# An antibody Fv against a Hymenobacter CBM-cenC domain-containing protein

The target is a CBM-cenC domain-containing protein from Hymenobacter: MKNFLWVAALIGLAACSSSDEKKVDANTLTSTSFEEIAGWGVDMGTLSRERAHTGVYALKVDNAHDFSLTYDVVVGQVSPRKIKKINVHGWVFLPSTNTNAILGLQVTDPSQDNKAIWGDGIKMDEAVKDYNKWVEVSKDMEMPAELAPTHHLKMYLWRAGAIDPVYADDLSIQVIE

The starting antibody Fv, numbered sequentially along each chain, is: VH: EVQLQQSGPELVQPGASVKISCKTSGYLFPNAIIHWVKQSHGKSLEWIGGIRLDTGETSYKQSFKDKATLTVDKSSSTAYMELNSLTSEDSAVYYCATTKFEYWGQGTLVTVSA VL: DILLTQSPAILSVSPGERVSFSCRASQSVDMKLHWFQQRINGSPRLLIEYIVIKASGIPSRFSGSGSGTDFTLTINSVESEDIADYYCQQTKSLPYTFGSGTKLEIK

Co-folded model of the target and the binder:
Amino acid sequence: MKNFLWVAALIGLAACSSSDEKKVDANTLTSTSFEEIAGWGVDMGTLSRERAHTGVYALKVDNAHDFSLTYDVVVGQVSPRKIKKINVHGWVFLPSTNTNAILGLQVTDPSQDNKAIWGDGIKMDEAVKDYNKWVEVSKDMEMPAELAPTHHLKMYLWRAGAIDPVYADDLSIQVIE
Amino acid sequence: EVQLQQSGPELVQPGASVKISCKTSGYLFPNAIIHWVKQSHGKSLEWIGGIRLDTGETSYKQSFKDKATLTVDKSSSTAYMELNSLTSEDSAVYYCATTKFEYWGQGTLVTVSA
Amino acid sequence: DILLTQSPAILSVSPGERVSFSCRASQSVDMKLHWFQQRINGSPRLLIEYIVIKASGIPSRFSGSGSGTDFTLTINSVESEDIADYYCQQTKSLPYTFGSGTKLEIK
Repeated sequence: MKNFLWVAALIGLAACSSSDEKKVDANTLTSTSFEEIAGWGVDMGTLSRERAHTGVYALKVDNAHDFSLTYDVVVGQVSPRKIKKINVHGWVFLPSTNTNAILGLQVTDPSQDNKAIWGDGIKMDEAVKDYNKWVEVSKDMEMPAELAPTHHLKMYLWRAGAIDPVYADDLSIQVIE
Repeated sequence: EVQLQQSGPELVQPGASVKISCKTSGYLFPNAIIHWVKQSHGKSLEWIGGIRLDTGETSYKQSFKDKATLTVDKSSSTAYMELNSLTSEDSAVYYCATTKFEYWGQGTLVTVSA
Repeated sequence: DILLTQSPAILSVSPGERVSFSCRASQSVDMKLHWFQQRINGSPRLLIEYIVIKASGIPSRFSGSGSGTDFTLTINSVESEDIADYYCQQTKSLPYTFGSGTKLEIK
């Protein structure tokens, strides 16, 4: 708790550094091993030490937590150009076949009370065929034509009715058009 | 690809029972659920209940708890729904569907007539 | 039980028009709101899951939006094969429930 809260406080400081990094690498919206969580927030209880692909931490969802820490950015603040296509990449761990989750993305419109206007995801019951090991997943996603600079792009690990826990690590979003 | 094949139409008398089958093929997770859904002519869909294929654990909408019995035969990958004490109000098309309702059977018409 | 109210009961439009289907929940269903198409004599077909995520094989003209209790399915340019009944469904709470449906007719 104390060390983790200190890491969260450093995320505030890293947010200043992250703005410099985003200017240098405009095509990377996020890329994290969850040792640093700049751009990710809420429900810190979903940051787990139980297993990780790299480093110490990974996202976990289970019966207690339907949604993980959420990446949440204002589109116009992270991209000077309209984003047409992104690549979502990461590593996921399903302990057994007794689980089903989604690495989910959505766009919300704050002017409409945060209404979700677009979504996509990597569905683990489609993407994962090997269990009790880390599996690499990737998907290209078309952004909505109505995407606006004031919209929020969000990404999270989502339990979606899974019984056993699900883990995700080394997640990234790259702009590819 | 996952497919759900249901048993054929049933014409039955009031008071009788009927047992509808739903055979699954293709890959399903072991903890998959088979849901059962009723659709009376010209009406919306009504969830009856679901059964876990691996454990046989069931859940039912309260109004169907004494009407429907869900079972599974793991060796044949087949789920069953038995409807008892049939009345004309049970005449409908009955569907089976997978865990997230992503695959549906073709439906089984049950007609209850005197 | 969570009541889903769909409106209108019937939509009648010309090919190429944009059409929107409304679904309102009696209480929050979070993100667990789904849309189905059912053609005449067909089984229900999953179109959109979790408000916004298109199911596999669903044409790009279909999209979903909404939050909490107010949800919309949109077809941005209606085609003749879109003639069907459309249902919303919630899976937040047992018993799972479906809306009353909206029939799409093409002039």

Every structure here is a computed model of target and binder together, and every binding outcome is a prediction, not a measurement.

## Light-chain CDR-L2 and its surroundings

What happens when the first round changes light-chain lysine 54 to arginine, at a CDR-L2 position that only grazes the target's Lys123? Predicted affinity stays about level, so the starting design remains the parent sequence, the best so far and the base for the next mutation. Arg54 makes a backbone hydrogen bond with Lys123, and light-chain Ile53 now reaches the target's Trp158. Both side chains are long and positive, which may be why the swap matters little.

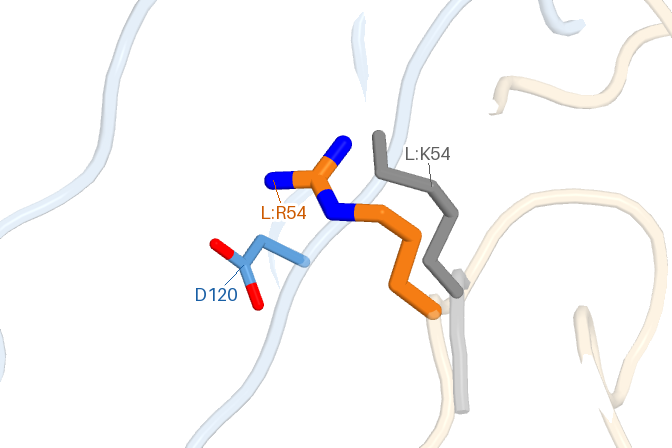
Light-chain lysine 54 to arginine near the target's Asp120, with the old side chain in gray, the new one in orange and the target in blue. In every panel, a dashed line is a polar contact in that particular model; the discussion ignores those that don't recur across predictions.

Light-chain Tyr50 lies against the target's Ile102, Trp158 and Ala160. How does the design respond to changing tyrosine 50 to aspartate? Predicted affinity falls, and the mutation is dropped. The variant has no reliable modelled pose, but a short, charged side chain is probably a poor partner for this nonpolar surface, since it must shed water to sit there.

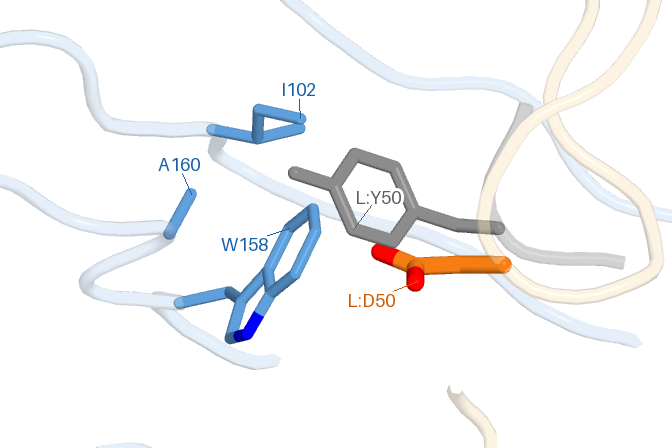
Light-chain tyrosine 50 to aspartate, with the target's Ile102, Trp158 and Ala160.

Heavy-chain Asp54, in CDR-H2, has no consistent contact with the target, while light-chain Glu49, in the framework, forms a salt bridge with the target's Lys123. What follows from changing aspartate 54 to glutamate and glutamate 49 to tyrosine together? The pair lowers predicted affinity and is left behind. The complex can no longer be modelled with confidence. Removing the salt bridge is a plausible cause, though the two mutations cannot be separated.

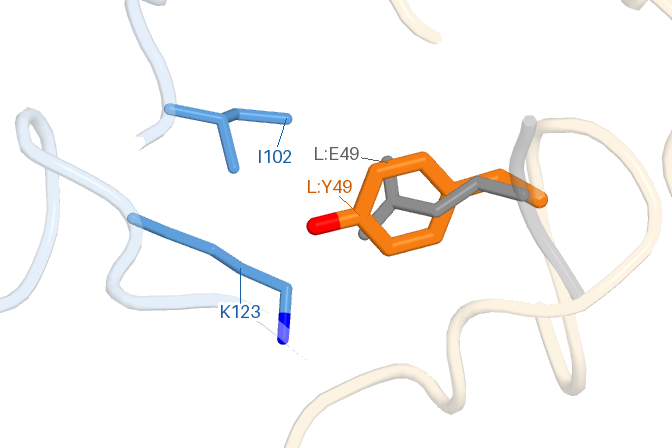
Light-chain glutamate 49 to tyrosine, with the target's Ile102 and Lys123.

## The target strand around Trp118

Light-chain Val52, in CDR-L2, rests on the target's Ala116, Trp118 and Gly119. What does one more carbon do, in changing valine 52 to isoleucine? Predicted affinity falls, and valine stays. No dependable pose emerges. Since both residues are nonpolar and branched, the likely problem is size: the loop may lie too close to this strand for anything longer.

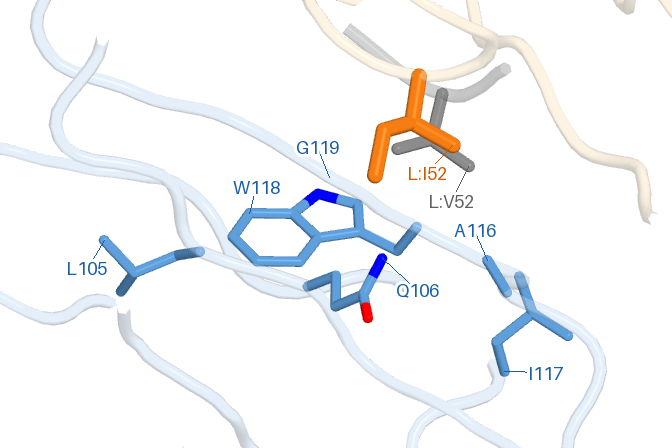
Light-chain valine 52 to isoleucine, with the target's Ala116, Trp118 and Gly119.

The next round changes heavy-chain arginine 52 to histidine and light-chain isoleucine 53 to asparagine. The arginine brushes the target's Ile163, and the isoleucine sits against its Gly119 and Asp120. Which way does the prediction move? Predicted affinity falls, so neither mutation is kept. The binder's placement becomes uncertain. A polar amide may cover the strand less well than a hydrocarbon, but the histidine could also be responsible.

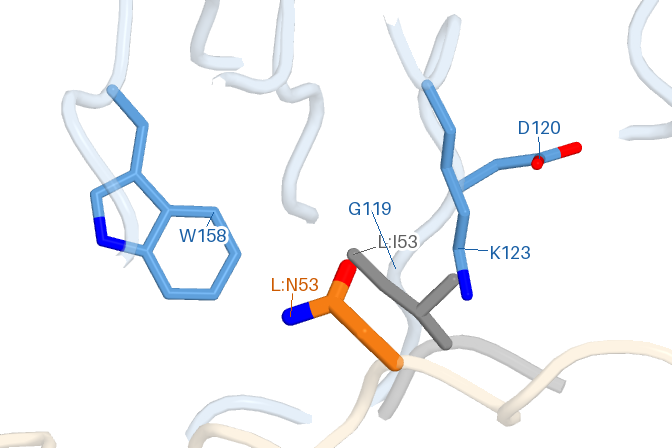
Light-chain isoleucine 53 to asparagine, with the target's Gly119, Asp120, Lys123 and Trp158.

What about changing light-chain isoleucine 53 to leucine, on its own, over the same Gly119 and Asp120? Predicted affinity rises sharply, and this variant becomes the parent sequence. Leu53 keeps both contacts and adds the target's Trp158. Leucine branches one carbon farther from the backbone, which may let it fit between strand and indole ring. The new contact is unlikely to be the whole explanation, since Ile53 reaches Trp158 in the first round without benefit.

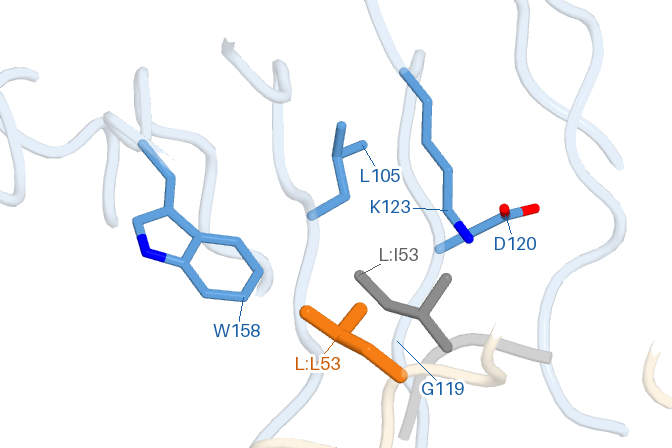
Light-chain isoleucine 53 to leucine, with the target's Gly119, Asp120 and Trp158.

In this parent sequence, light-chain Met31 of CDR-L1 lightly touches the target's Gln106 and Tyr156, and light-chain Val52 still lies on Ala116, Trp118 and Gly119. How do methionine 31 to tyrosine and valine 52 to lysine fare together? Predicted affinity falls steeply, and both are discarded. The model gives no trustworthy pose. A long, charged lysine fits the idea of crowding at position 52, although the bulky tyrosine may contribute.

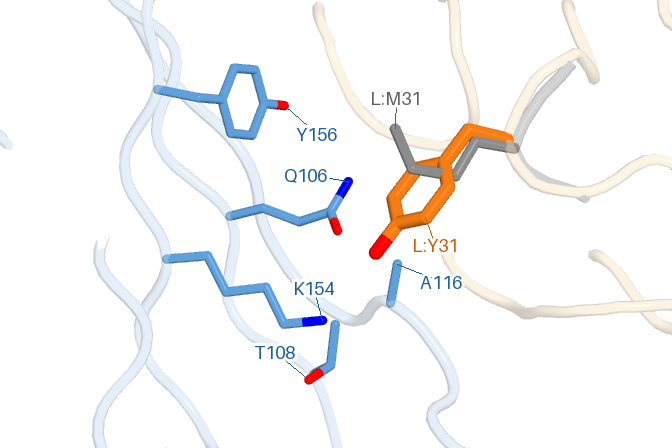
Light-chain methionine 31 to tyrosine, with the target's Gln106, Ala116 and Tyr156.

## Heavy-chain CDR-H1 and the loop around Asn98

Heavy-chain Pro30, in CDR-H1, leans on the target's Ile163. What comes of changing proline 30 to arginine? There is little change in predicted affinity, and the parent sequence stands. Arg30 gives up Ile163 and only skims the target's Thr97, suggesting that proline's contact is not essential.

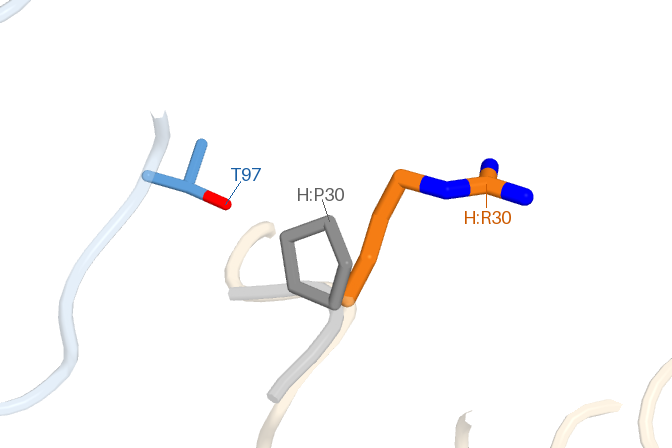
Heavy-chain proline 30 to arginine, with the target's Thr97.

Next door, heavy-chain Phe29 now lies along the target's Asn98, Thr99 and Asn100. Does it matter if this round changes phenylalanine 29 to tyrosine? Predicted affinity holds roughly steady, and the mutation is not carried forward. Tyr29 meets the same residues, so the ring seems to do the same job, with no evident use for the hydroxyl.

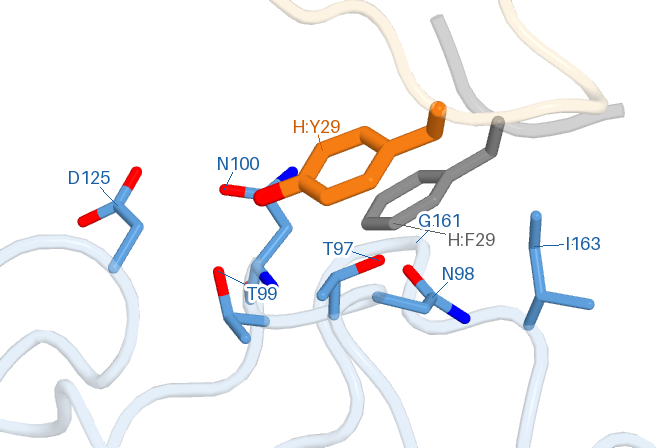
Heavy-chain phenylalanine 29 to tyrosine, with the target's Asn98, Thr99 and Asn100.

## The aromatic patch and the adjoining strand

Heavy-chain Leu28, in CDR-H1, has no stable contact, and light-chain Tyr50 now rests only on the target's Trp158. What results from changing leucine 28 to arginine along with tyrosine 50 to leucine? Predicted affinity rises a great deal, giving a new parent sequence. Arg28 just reaches the target's Thr97, while Leu50 nestles against its Phe67, Tyr156 and Trp158. Elsewhere, heavy-chain Arg52 and Thr99 settle on the target's Ile163 and Gly161 respectively, light-chain Met31 settles on Tyr156, and heavy-chain Asn31 leaves Ile163. A compact leucine may let the binder seat better on the aromatic rings, but the credit belongs to the pair.

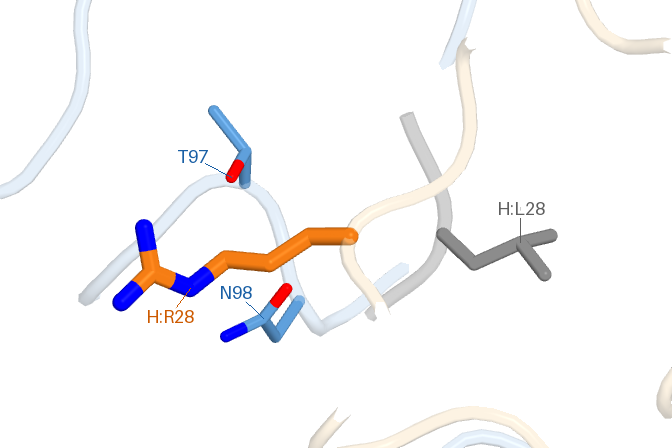
Heavy-chain leucine 28 to arginine, with the target's Thr97 and Asn98.

With light-chain Leu50 against Phe67, Tyr156 and Trp158, what is the effect of changing leucine 50 to methionine? A large fall in predicted affinity leaves leucine in place. Met50 keeps Phe67 and Trp158 but loses Tyr156. Being nonpolar is apparently not enough: leucine's fork may fill this patch better than a flexible, unbranched chain.

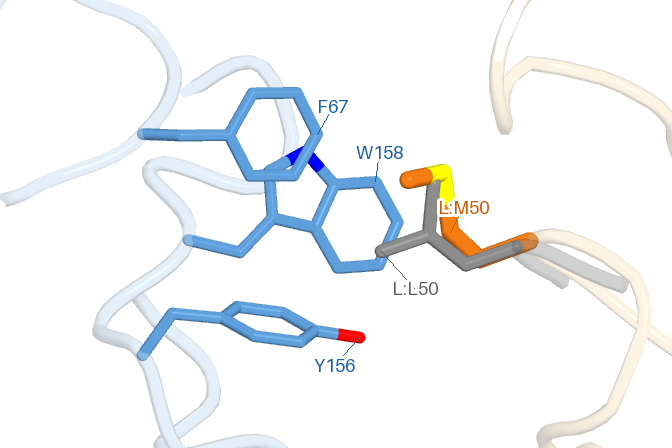
Light-chain leucine 50 to methionine, with the target's Phe67, Tyr156 and Trp158.

Light-chain Val52 continues to sit on the target's Ala116, Trp118 and Gly119. How does a flat ring compare, in changing valine 52 to histidine? Predicted affinity falls heavily, and the parent sequence is unchanged. No convincing pose is found. Isoleucine, lysine and histidine differ in chemistry but are all larger than valine, so limited room is the simplest inference.

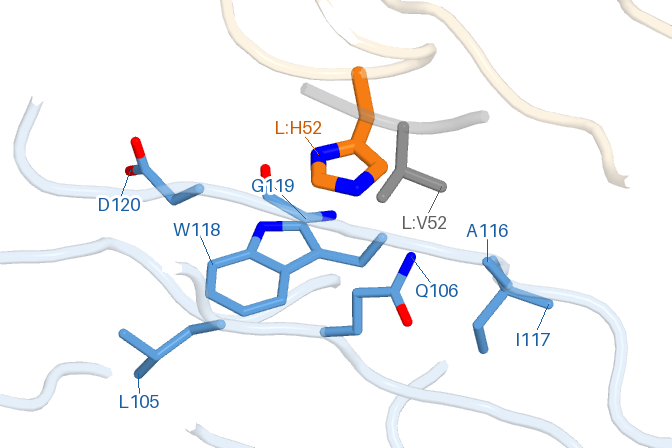
Light-chain valine 52 to histidine, with the target's Ala116, Trp118 and Gly119.

## The loop around Thr97 and the edge of CDR-L2

Heavy-chain Arg28 makes glancing contact with the target's Thr97, as light-chain Ile51 does with its Ala116. What if a round changes arginine 28 to lysine and isoleucine 51 to arginine? Predicted affinity falls a long way, and the pair is set aside. The binder has no well-defined placement, and such faint original contacts do not explain the loss. Ile51 might help shape CDR-L2, or arginine might offer something at position 28 that lysine lacks.

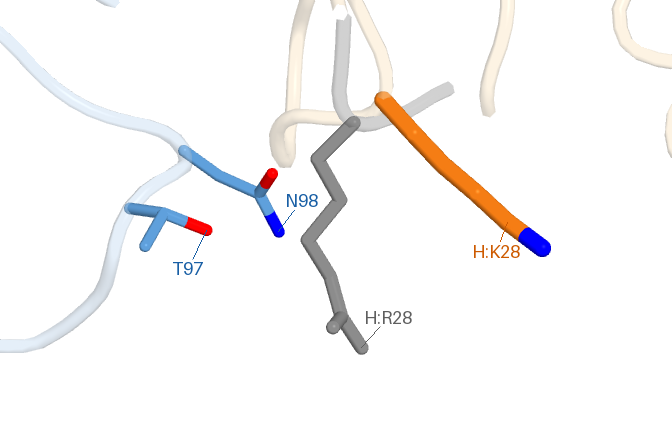
Heavy-chain arginine 28 to lysine, with the target's Thr97 and Asn98.

How about changing heavy-chain arginine 28 to serine, beside Thr97, together with light-chain leucine 50 to threonine, on Phe67, Tyr156 and Trp158? Again predicted affinity falls far, and neither is retained. The pose is unresolved. Threonine is probably too short and polar to cover the aromatic patch, consistent with the other results at position 50, but the serine's share is unknown.

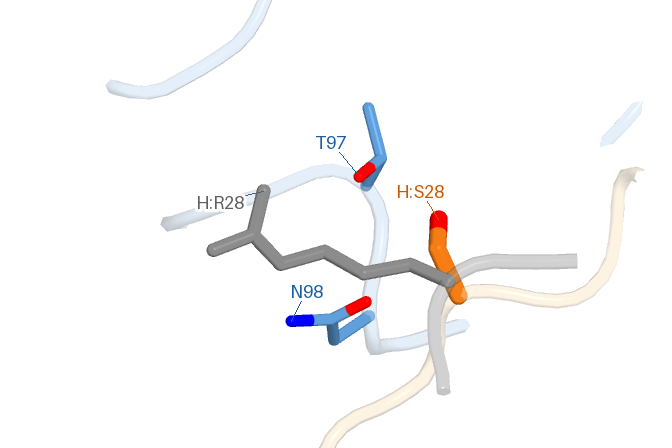
Heavy-chain arginine 28 to serine, with the target's Thr97 and Asn98.

By now heavy-chain Phe29 has no lasting target contact, and heavy-chain Pro30 only grazes the target's Asn98. What do phenylalanine 29 to arginine and proline 30 to arginine do together? Predicted affinity rises, and both enter the parent sequence. Arg29 lies against the target's Asn98 and Thr99, and Arg30 makes a backbone hydrogen bond with Asn98. Long polar side chains, and a backbone freed from proline's ring, may suit this polar loop. Arg30 alone is neutral in an earlier parent sequence, so the gain could come from Arg29, the combination or the changed background.

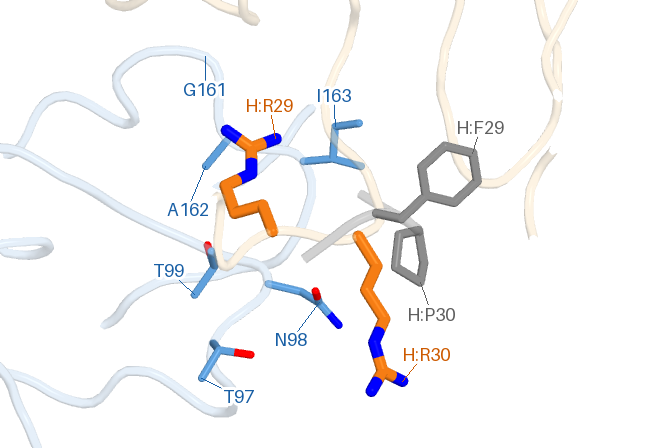
Heavy-chain phenylalanine 29 to arginine and proline 30 to arginine, with the target's Thr97, Asn98 and Thr99.

## The whole interface

That variant is the best overall, with a confidently modelled interface and predicted affinity far above the start. It carries heavy-chain Arg28, Arg29 and Arg30 and light-chain Leu50 and Leu53: VH: EVQLQQSGPELVQPGASVKISCKTSGYRRRNAIIHWVKQSHGKSLEWIGGIRLDTGETSYKQSFKDKATLTVDKSSSTAYMELNSLTSEDSAVYYCATTKFEYWGQGTLVTVSA VL: DILLTQSPAILSVSPGERVSFSCRASQSVDMKLHWFQQRINGSPRLLIELIVLKASGIPSRFSGSGSGTDFTLTINSVESEDIADYYCQQTKSLPYTFGSGTKLEIK

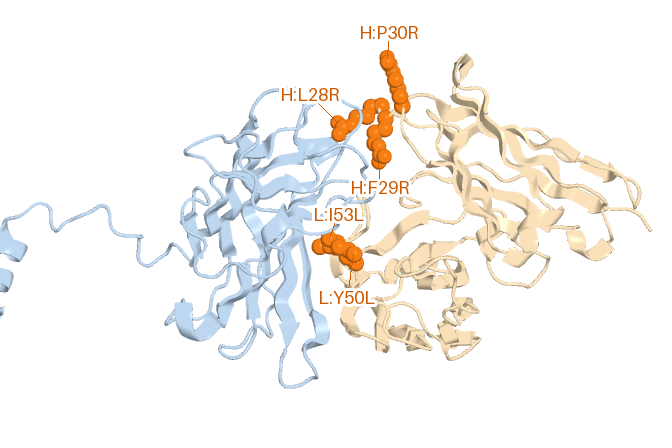
The final complex, with the target in pale blue, the binder in pale orange and the side chains that differ from the start as orange spheres.

The predictions favor closely fitted aliphatic side chains in light-chain CDR-L2: leucine at 50 on the target's Phe67, Tyr156 and Trp158, valine at 52 on Ala116, Trp118 and Gly119, and leucine at 53 on Gly119 and Asp120. Polar contacts surround this core in the final model, including a salt bridge from light-chain Lys32 to the target's Asp66, and hydrogen bonds from light-chain Ser56 to Glu126 and from the light-chain Gly66 backbone to that of Ala116.

In heavy-chain CDR-H1, they favor long hydrogen-bonding side chains facing the target's Thr97 to Thr99. Arg28, at first only a faint contact, ends up bonding to the backbone of Thr97 and Thr99 and to Tyr131, while lying against Asp125, though no round isolates its contribution.

The predictions argue against anything larger than valine at light-chain 52, and against charged, small polar or unbranched replacements at light-chain 50. With less certainty, because these come from paired mutations, they also discourage asparagine at light-chain 53 and replacing light-chain Glu49, light-chain Ile51 or heavy-chain Arg28. In the nonpolar core, exact shape appears to matter as much as chemical class.